# A nanobody against a Clostridiaceae metal-dependent regulator

A proline, the very last residue of the target chain, marks one edge of this binding site, most of which lies on helices. The target is a metal-dependent transcriptional regulator from Clostridiaceae, possibly just one domain of it, and the binder is a nanobody. All structures and binding outcomes here are computed, not measured.

Target sequence: MHNIVDSSENYLEAIYRIKLNQQCVRSIDVANFLDLSKASVSRAMKKLKDSKLIDINNDAFIELTEEGKKIATSIYEKHMFLRQFFIKIGVDEAVADKDACKVEHVISEESFEKMKKYFNP

Starting nanobody: EVQLVESGGGLVQPGGSLRLSCVGSGRIFIFKDEGWYRQAPGQEPEFLARILFDGRTNYADSVKGRFTISRDLAKSTVYLQMDYLKPEDTAVYYCNAQPFSGDDVAWGQGTQVTVSS

Here is the predicted structure of the unmutated complex.
């Protein structure tokens, strides 16, 4: 069981991260980014569209909806905060990235808000 | 309370290079954004460079191409590599860090850089 909490969050985060470096995002970009099959990504994109978390335009470009972007940015903030925390306490970068990916989906909002406050300058 | 400490300033000839460092106190702090500013006597503070929480960087036009911001998270250190220094770069250089939560930007006390022959 690798990521059982919410694969939708992983896809939304991936779309957001790709958009930071590219003007346009297509399903193949998401598949390459996550190292997943095209078929798995295609099914996931359909589910996200049906849930109104993404739109796919006439050119097959993926866009986050307002709700999708809210989720994606929240998860990305958690990812980068946790990654920085793990590295600063001495965790190897590869392990820190992996652990941040796991924790970002399961940590409660209360715990995360308290961590942000505690580690403020 | 956090203290940021700049170092690496000094006297350098025109065309020379310096690398500034900004280290947080011994306690672990997690920053959203970190940046560098400078202030010459009689001038307003000038933004130079910023590194965002995800590693993207922004530069003022006045230093783009000559200055490079970077960081080493494991060492809790942010760097400013300054190349092709000019007399106009003479100033006190400050680092700052923006928290993830709350309003209190942390500032260092500054390090003097003097570019003179």

Numbering runs sequentially along each chain and follows no antibody scheme. Every change is to the nanobody, and each mutant is built from and compared with the current lead, initially the starting design.

## 1. D54->T

Is the D54->T mutant expected to keep, gain or lose binding to the target?

Result: It is likely to lose a great deal of binding. In the current lead, D54 of CDR2 hydrogen-bonds to target Y76 and rests against both Y76 and M80. With threonine, no reliable complex emerges. The carboxylate may suit the tyrosine hydroxyl better than a neutral, branched side chain does in this arrangement.

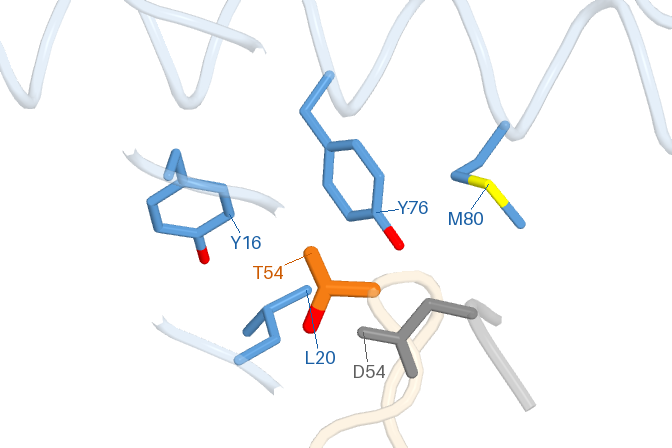
D54->T near target Y76 and M80, with the old side chain gray, the new one orange and target residues blue. Throughout, dashed lines are the polar contacts of just the one model drawn; only those that persist from model to model count as bonds in the text.

## 2. I28->L and I30->L

Are I28->L and I30->L together deleterious to binding?

Result: Yes, they are predicted to be severely deleterious. Both sit in CDR1, where I28 lies against target K88, I89 and F119, and I30 against F81, Q84, F85 and F119. The mutant's placement is uncertain. Leucine is similarly hydrophobic, so shape is the suspect, though this pair cannot show which change matters.

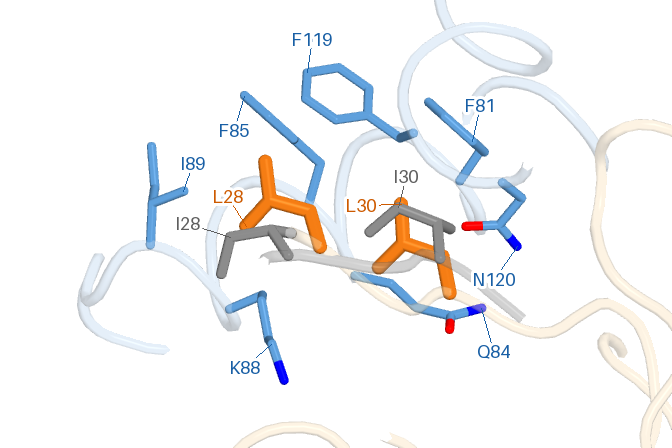
I28->L and I30->L with target F81, F85, K88, I89 and F119.

## 3. I30->L

If I30->L were made alone, would binding suffer?

Result: Yes, predicted binding would suffer badly. I30 nestles among three target phenylalanines and shares a backbone hydrogen bond with one of them, F119. Leucine yields no dependable bound structure. Moving the branch one carbon outward plausibly spoils a close fit in this aromatic cluster.

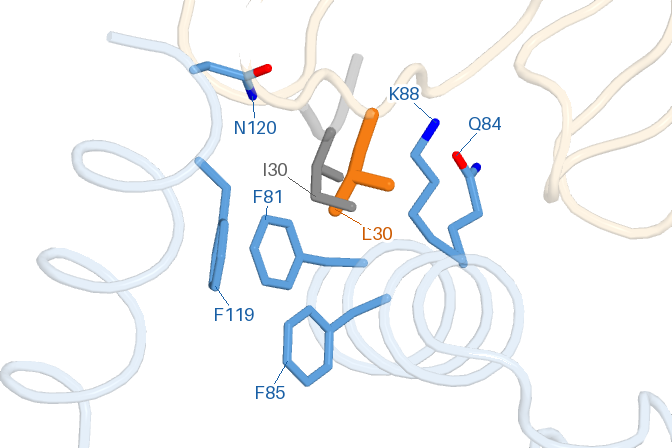
I30->L beside target F81, Q84, F85 and F119.

## 4. I28->L

What does I28->L alone mean for target engagement?

Result: Probably weaker engagement, though the loss is smaller than with I30->L. I28 meets target I89, F119 and K88, whose long side chain also offers nonpolar surface. Leucine leaves the binding arrangement unresolved, suggesting that this patch is sensitive to shape as well as hydrophobicity.

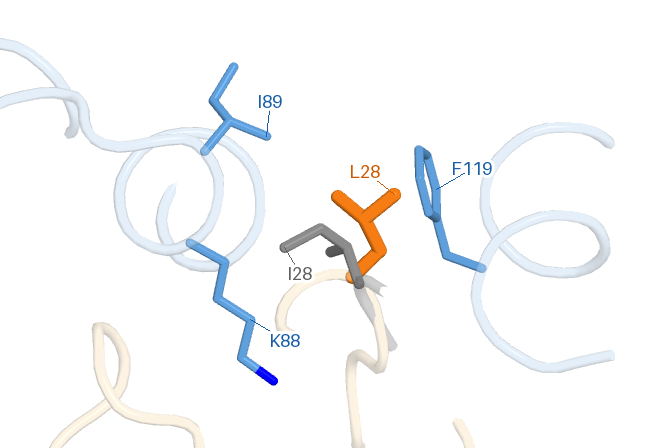
I28->L beside target K88, I89 and F119.

## 5. I30->P

How does I30->P change affinity for the target?

Result: It probably lowers it sharply. The mutant cannot be placed with confidence. Proline lacks isoleucine's reach toward the target phenylalanines, constrains the loop and has no backbone NH to donate. Like leucine, it presumably fails to reproduce the fit of I30.

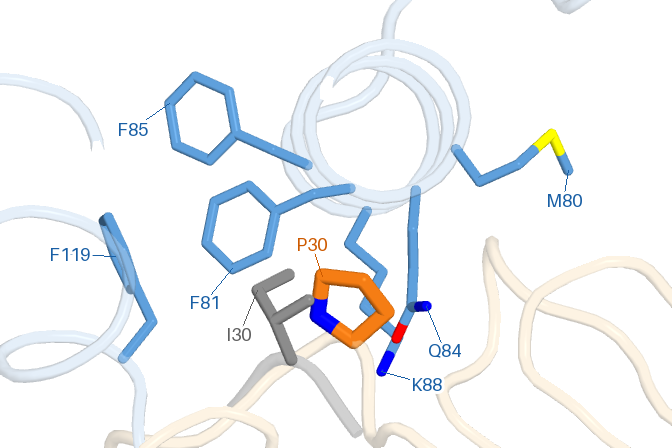
I30->P, laid onto the earlier design's pose, near target F81, F85 and F119.

## 6. G55->E

Should the G55->E mutant keep, gain or lose binding?

Result: It is likely to keep it. Neither glycine nor glutamate at this CDR2 position touches the target consistently, which may explain the tolerance. Binder D54 loses contact with target M80, and binder P99 with P121, at no evident cost. The change is not carried forward.

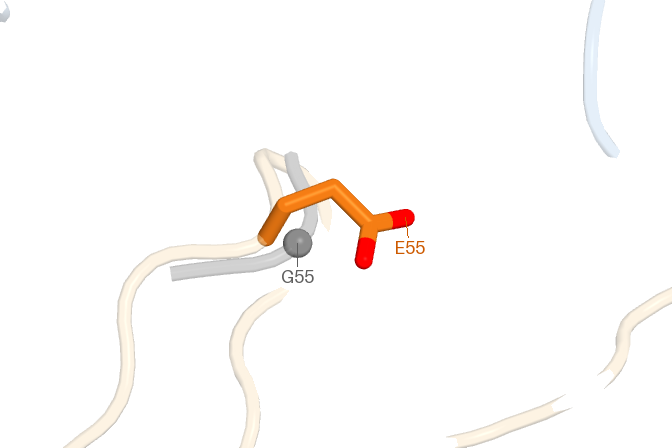
G55->E, with no target residue close enough to be drawn.

## 7. I30->L and F31->S

Is the combination of I30->L and F31->S deleterious to binding?

Result: Yes, a large loss is predicted. F31, next to I30 in CDR1, touches target P121 and hydrogen-bonds to Q84 through its backbone. No trustworthy complex forms in the model. Since I30->L is very damaging by itself, this says little about serine at 31.

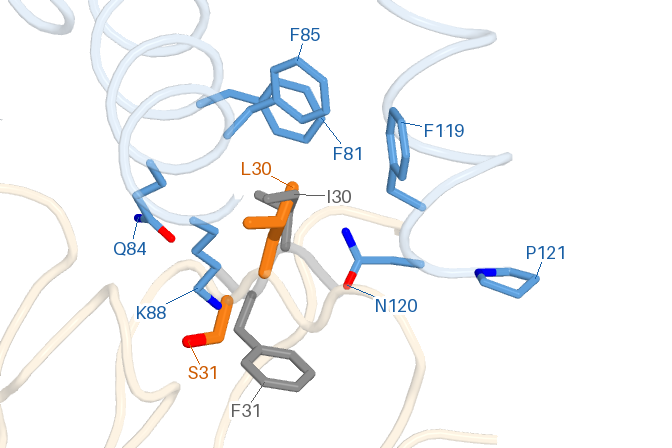
I30->L and F31->S with target F81, Q84, F85, F119 and P121.

## 8. F31->Y and D54->S

If F31->Y and D54->S were made, would binding suffer?

Result: Yes, it is expected to suffer heavily. Tyrosine adds a hydroxyl to the ring that meets target P121, while serine removes the carboxylate near target Y76. The mutant's position on the target is unclear. The loss echoes D54->T, but neither change can be singled out.

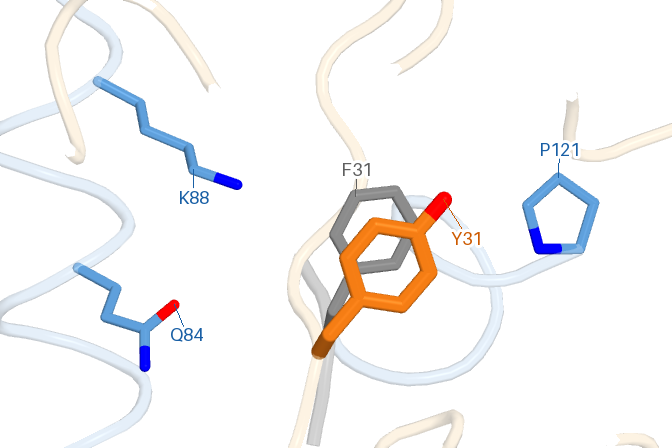
F31->Y near target Q84, K88 and P121.

## 9. F53->H and D54->M

What consequence do F53->H and D54->M have for target engagement?

Result: Probably weaker engagement. Both original CDR2 residues lean on target Y76 and M80. Histidine makes the ring smaller and more polar, and methionine gives up the hydrogen-bonding carboxylate. Either could be responsible, and there is no convincing bound model to consult.

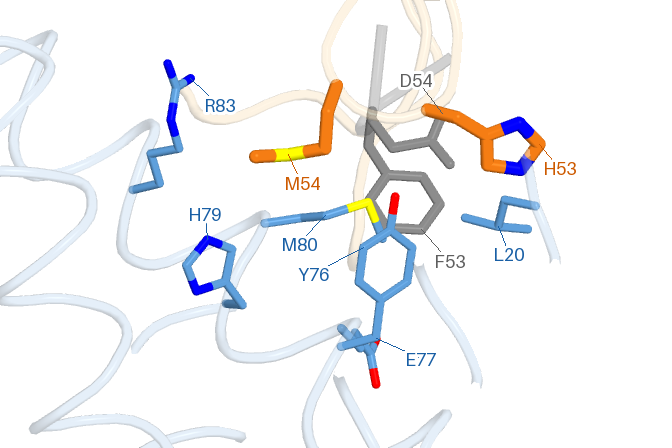
F53->H and D54->M near target Y76, E77 and M80.

## 10. I30->L and A106->V

How do I30->L and A106->V change affinity?

Result: They probably lower it greatly. A106 of CDR3 touches target P121, and valine adds bulk there. Once again, a mutant with leucine facing the target's aromatic cluster has no settled placement. Valine does not rescue it, and its own effect remains unknown.

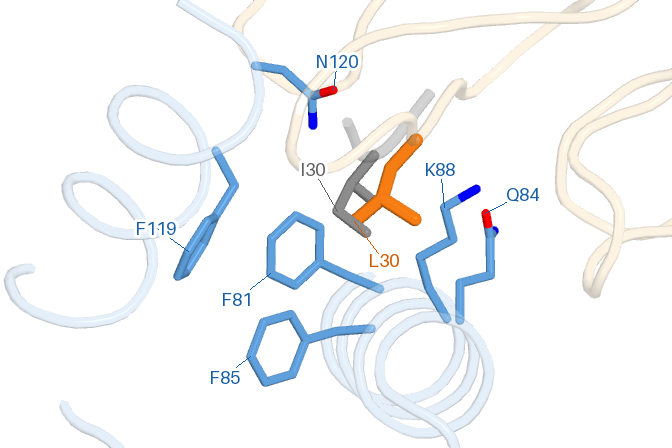
I30->L near target F81, Q84, F85 and F119.

## 11. F100->S

Would the F100->S mutant be expected to keep, gain or lose binding?

Result: It is likely to lose much of it. F100 of CDR3 lies against target E77, F81 and K116, and with serine the complex becomes uncertain. A small polar group presumably cannot replace a ring that covers F81 and the nonpolar stretches of two charged side chains.

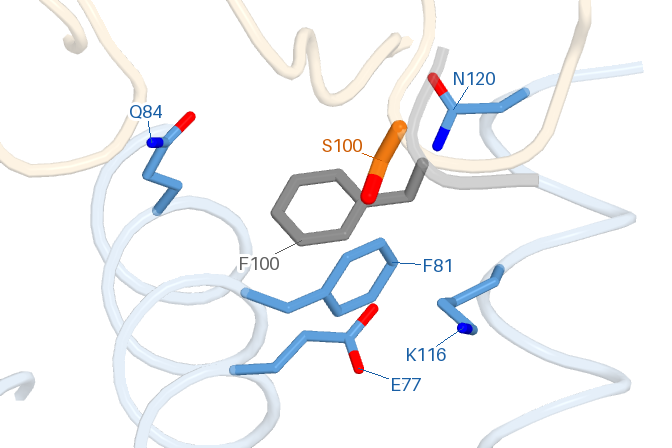
F100->S beside target E77, F81 and K116.

## 12. F29->Y and S101->G

Are F29->Y and S101->G deleterious to binding?

Result: No, the pair is predicted to be neutral. Y29 in CDR1 keeps the backbone hydrogen bond to target K88 and the contact with P121, but no longer touches N120. G101 in CDR3 gives up serine's contact with K116 and backbone bond to N120, and binder F31 loses P121. These contacts seem dispensable here. The current lead stays.

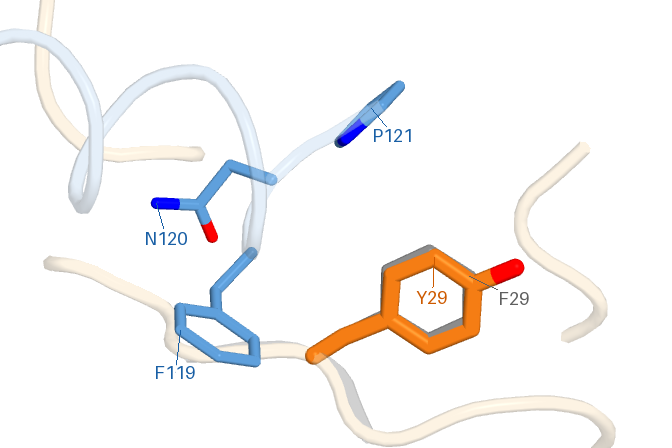
F29->Y near target F119, N120 and P121.

## 13. D33->Y

If D33->Y were made, would binding suffer?

Result: Yes, modelled binding would suffer. D33 of CDR1 has no persistent contact with the target, yet tyrosine leaves the docking in doubt. The contacts do not explain this, although a bulky ring might disturb the nanobody's own loops.

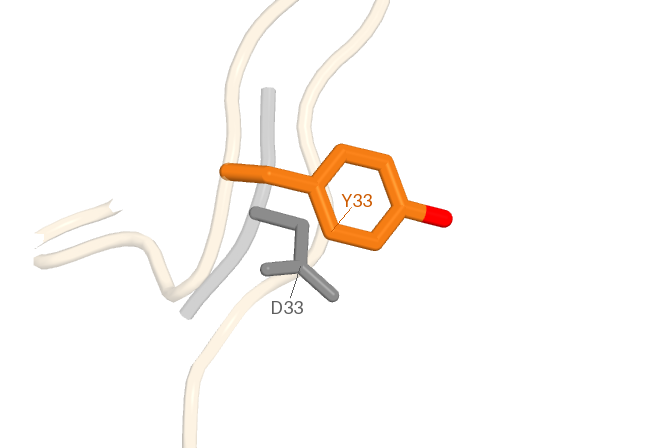
D33->Y, with no target residue near enough to show.

## 14. D33->Q and D103->N

What follows for target engagement from D33->Q and D103->N?

Result: Probably no change in engagement. Neither position, in CDR1 and CDR3 respectively, touches the target regularly before or after. Two negative charges go without apparent cost, hinting that the trouble with D33->Y lies in the ring more than the lost charge. Neither change is kept.

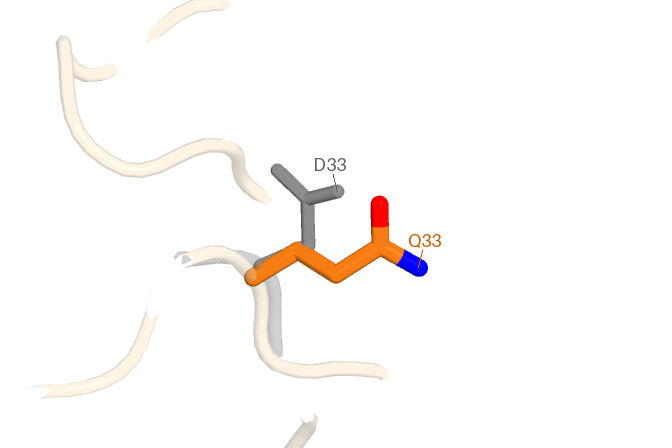
D33->Q, with no target residue within drawing range.

## 15. I28->D

How does I28->D change affinity for the target?

Result: It probably lowers it steeply. Aspartate might seem a partner for target K88, but no credible complex results. It would also put a charge against target I89 and F119, which may be why it fares even worse than leucine.

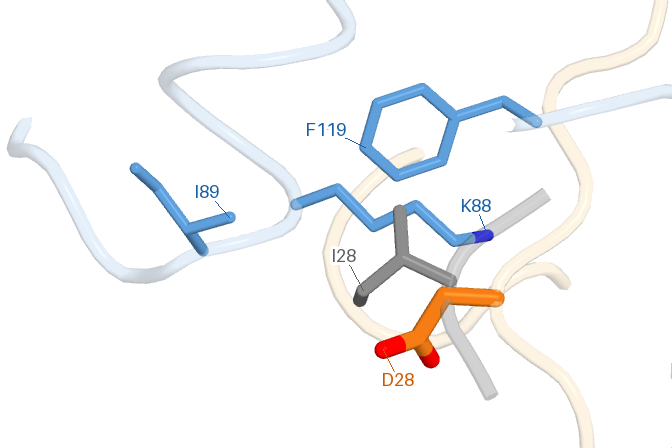
I28->D beside target K88, I89 and F119.

## 16. F29->S and F53->V

Is the mutant with F29->S and F53->V expected to keep, gain or lose binding?

Result: It is likely to gain binding, and it becomes the current lead. S29 retains the backbone bond to target K88 and the contact with P121, releasing N120. As with tyrosine, the backbone seems to do the main work here. V53 stays on target M80 but leaves Y76.

Elsewhere, binder R56 reaches target L20, F100 gains M80, and D54 stops packing against Y76. S101 trades its backbone bond to N120 for another hydrogen bond to that residue. Smaller side chains may let the loops settle differently, but the credit belongs to the pair.

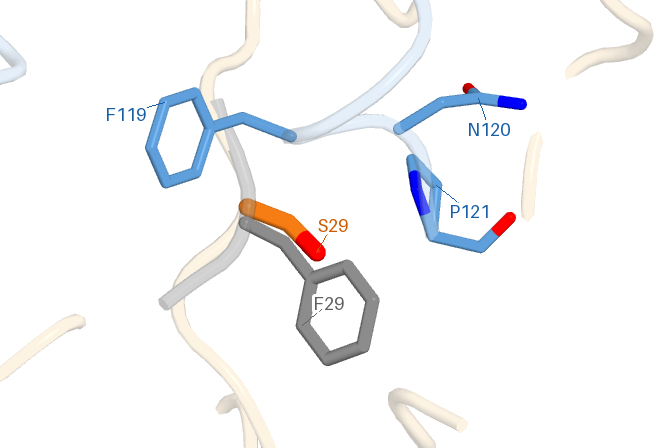
F29->S near target F119, N120 and P121.

## 17. F31->S

Is F31->S deleterious to binding in the current lead?

Result: No, it is predicted to be highly advantageous, and this mutant becomes the current lead. S31 keeps the backbone bond to target Q84 but gives up P121. CDR3 gains contacts: A97 with target P121, S101 with K116, and D103 with K117. In CDR2, D54 loses its bond to Y76 and its contact with M80, and R56 stops packing against L20.

Removing the ring may let CDR3 close in on the target's tail, making D54 less important. In mutant 7, the same serine comes with the damaging I30->L and a different background.

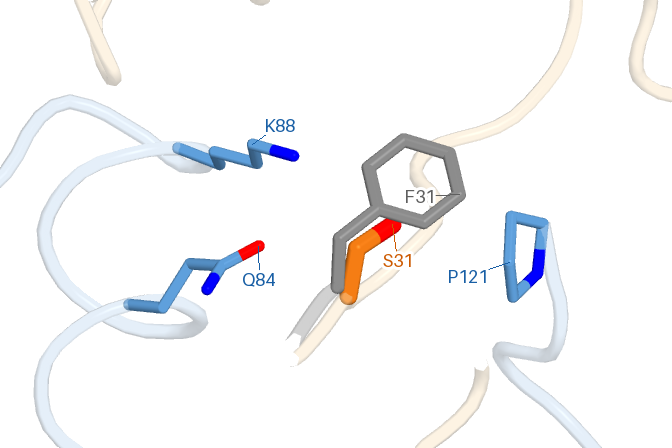
F31->S near target Q84, K88 and P121.

## 18. R27->Q

If R27->Q were made, would binding suffer?

Result: No, predicted binding would hold steady. R27 of CDR1 hydrogen-bonds to the backbone of target Y118 and N120, whereas glutamine only grazes Y118. Those bonds seem to add little, perhaps because water can replace them. The current lead keeps its arginine.

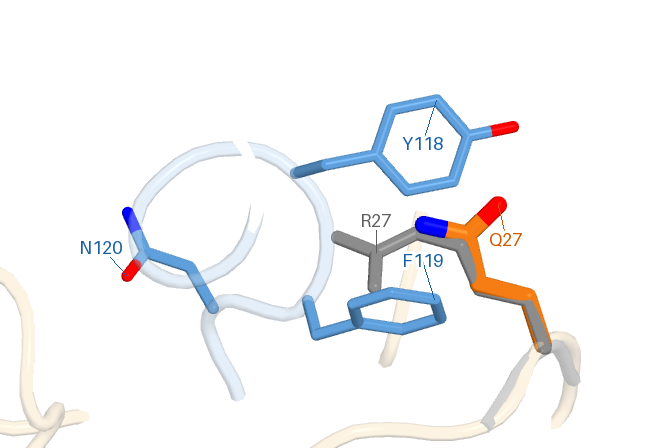
R27->Q beside target Y118, F119 and N120.

## 19. P99->S and S101->Y

What do P99->S and S101->Y together do to target engagement?

Result: Probably far weaker engagement. In CDR3, P99 rests on target P121, while S101 touches K116 and K117 and hydrogen-bonds to N120. The mutant has no well-defined bound position. Serine may loosen the loop, or tyrosine may crowd the target's tail, and the two effects cannot be separated. Neither change is kept.

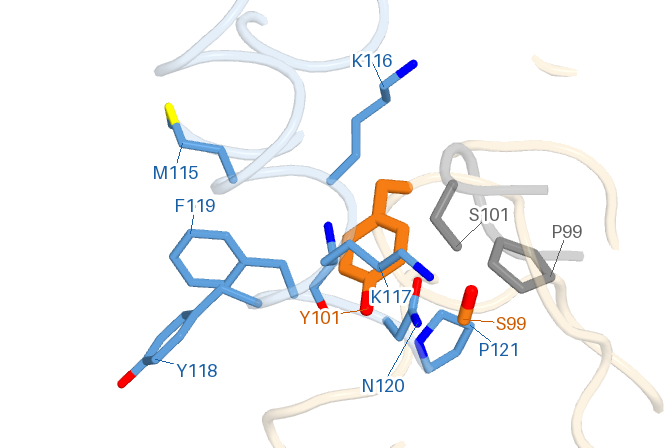
P99->S and S101->Y, laid onto the earlier design's pose, near target K116, K117, N120 and P121.

## The resulting design

The overall best is mutant 17, which carries F29->S, F31->S and F53->V. It is predicted to bind far better than the starting nanobody, with a confidently modelled interface.

Final sequence: EVQLVESGGGLVQPGGSLRLSCVGSGRISISKDEGWYRQAPGQEPEFLARILVDGRTNYADSVKGRFTISRDLAKSTVYLQMDYLKPEDTAVYYCNAQPFSGDDVAWGQGTQVTVSS

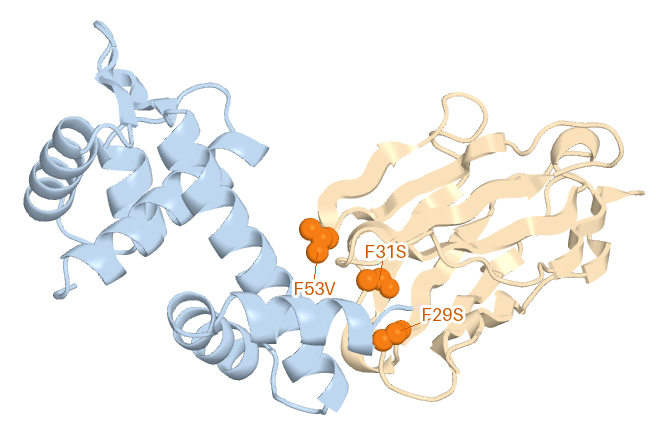
The whole final complex, with the target pale blue, the binder pale orange and side chains that differ from the start as orange spheres.

## What does this target want from a binder?

The predictions favor a closely fitted hydrophobic core. Binder position 30 wants isoleucine against target F81, F85 and F119, and position 28 wants isoleucine beside K88 and I89. Position 100 does well with phenylalanine across E77, M80, F81 and K116.

Between and around these anchors, the predictions favor smaller side chains. Serines at binder positions 29 and 31 preserve the backbone bonds to target K88 and Q84, and valine at 53 still reaches M80. Only the benefit at 31 is isolated.

In the final model, binder V2, A97, P99 and A106 gather around target P121, and framework L73 meets Q84 and I87. Binder S101 and D103 hydrogen-bond to N120, and D103 forms a salt bridge with K117, though that bridge's value is untested.

The predictions argue against leucine at binder position 28 or 30, aspartate at 28, proline at 30, serine at 100, tyrosine at 33, and P99->S combined with S101->Y. Every mutant replacing D54 also fares worse, but all come from the starting design, and D54 has no steady target contact in the final one.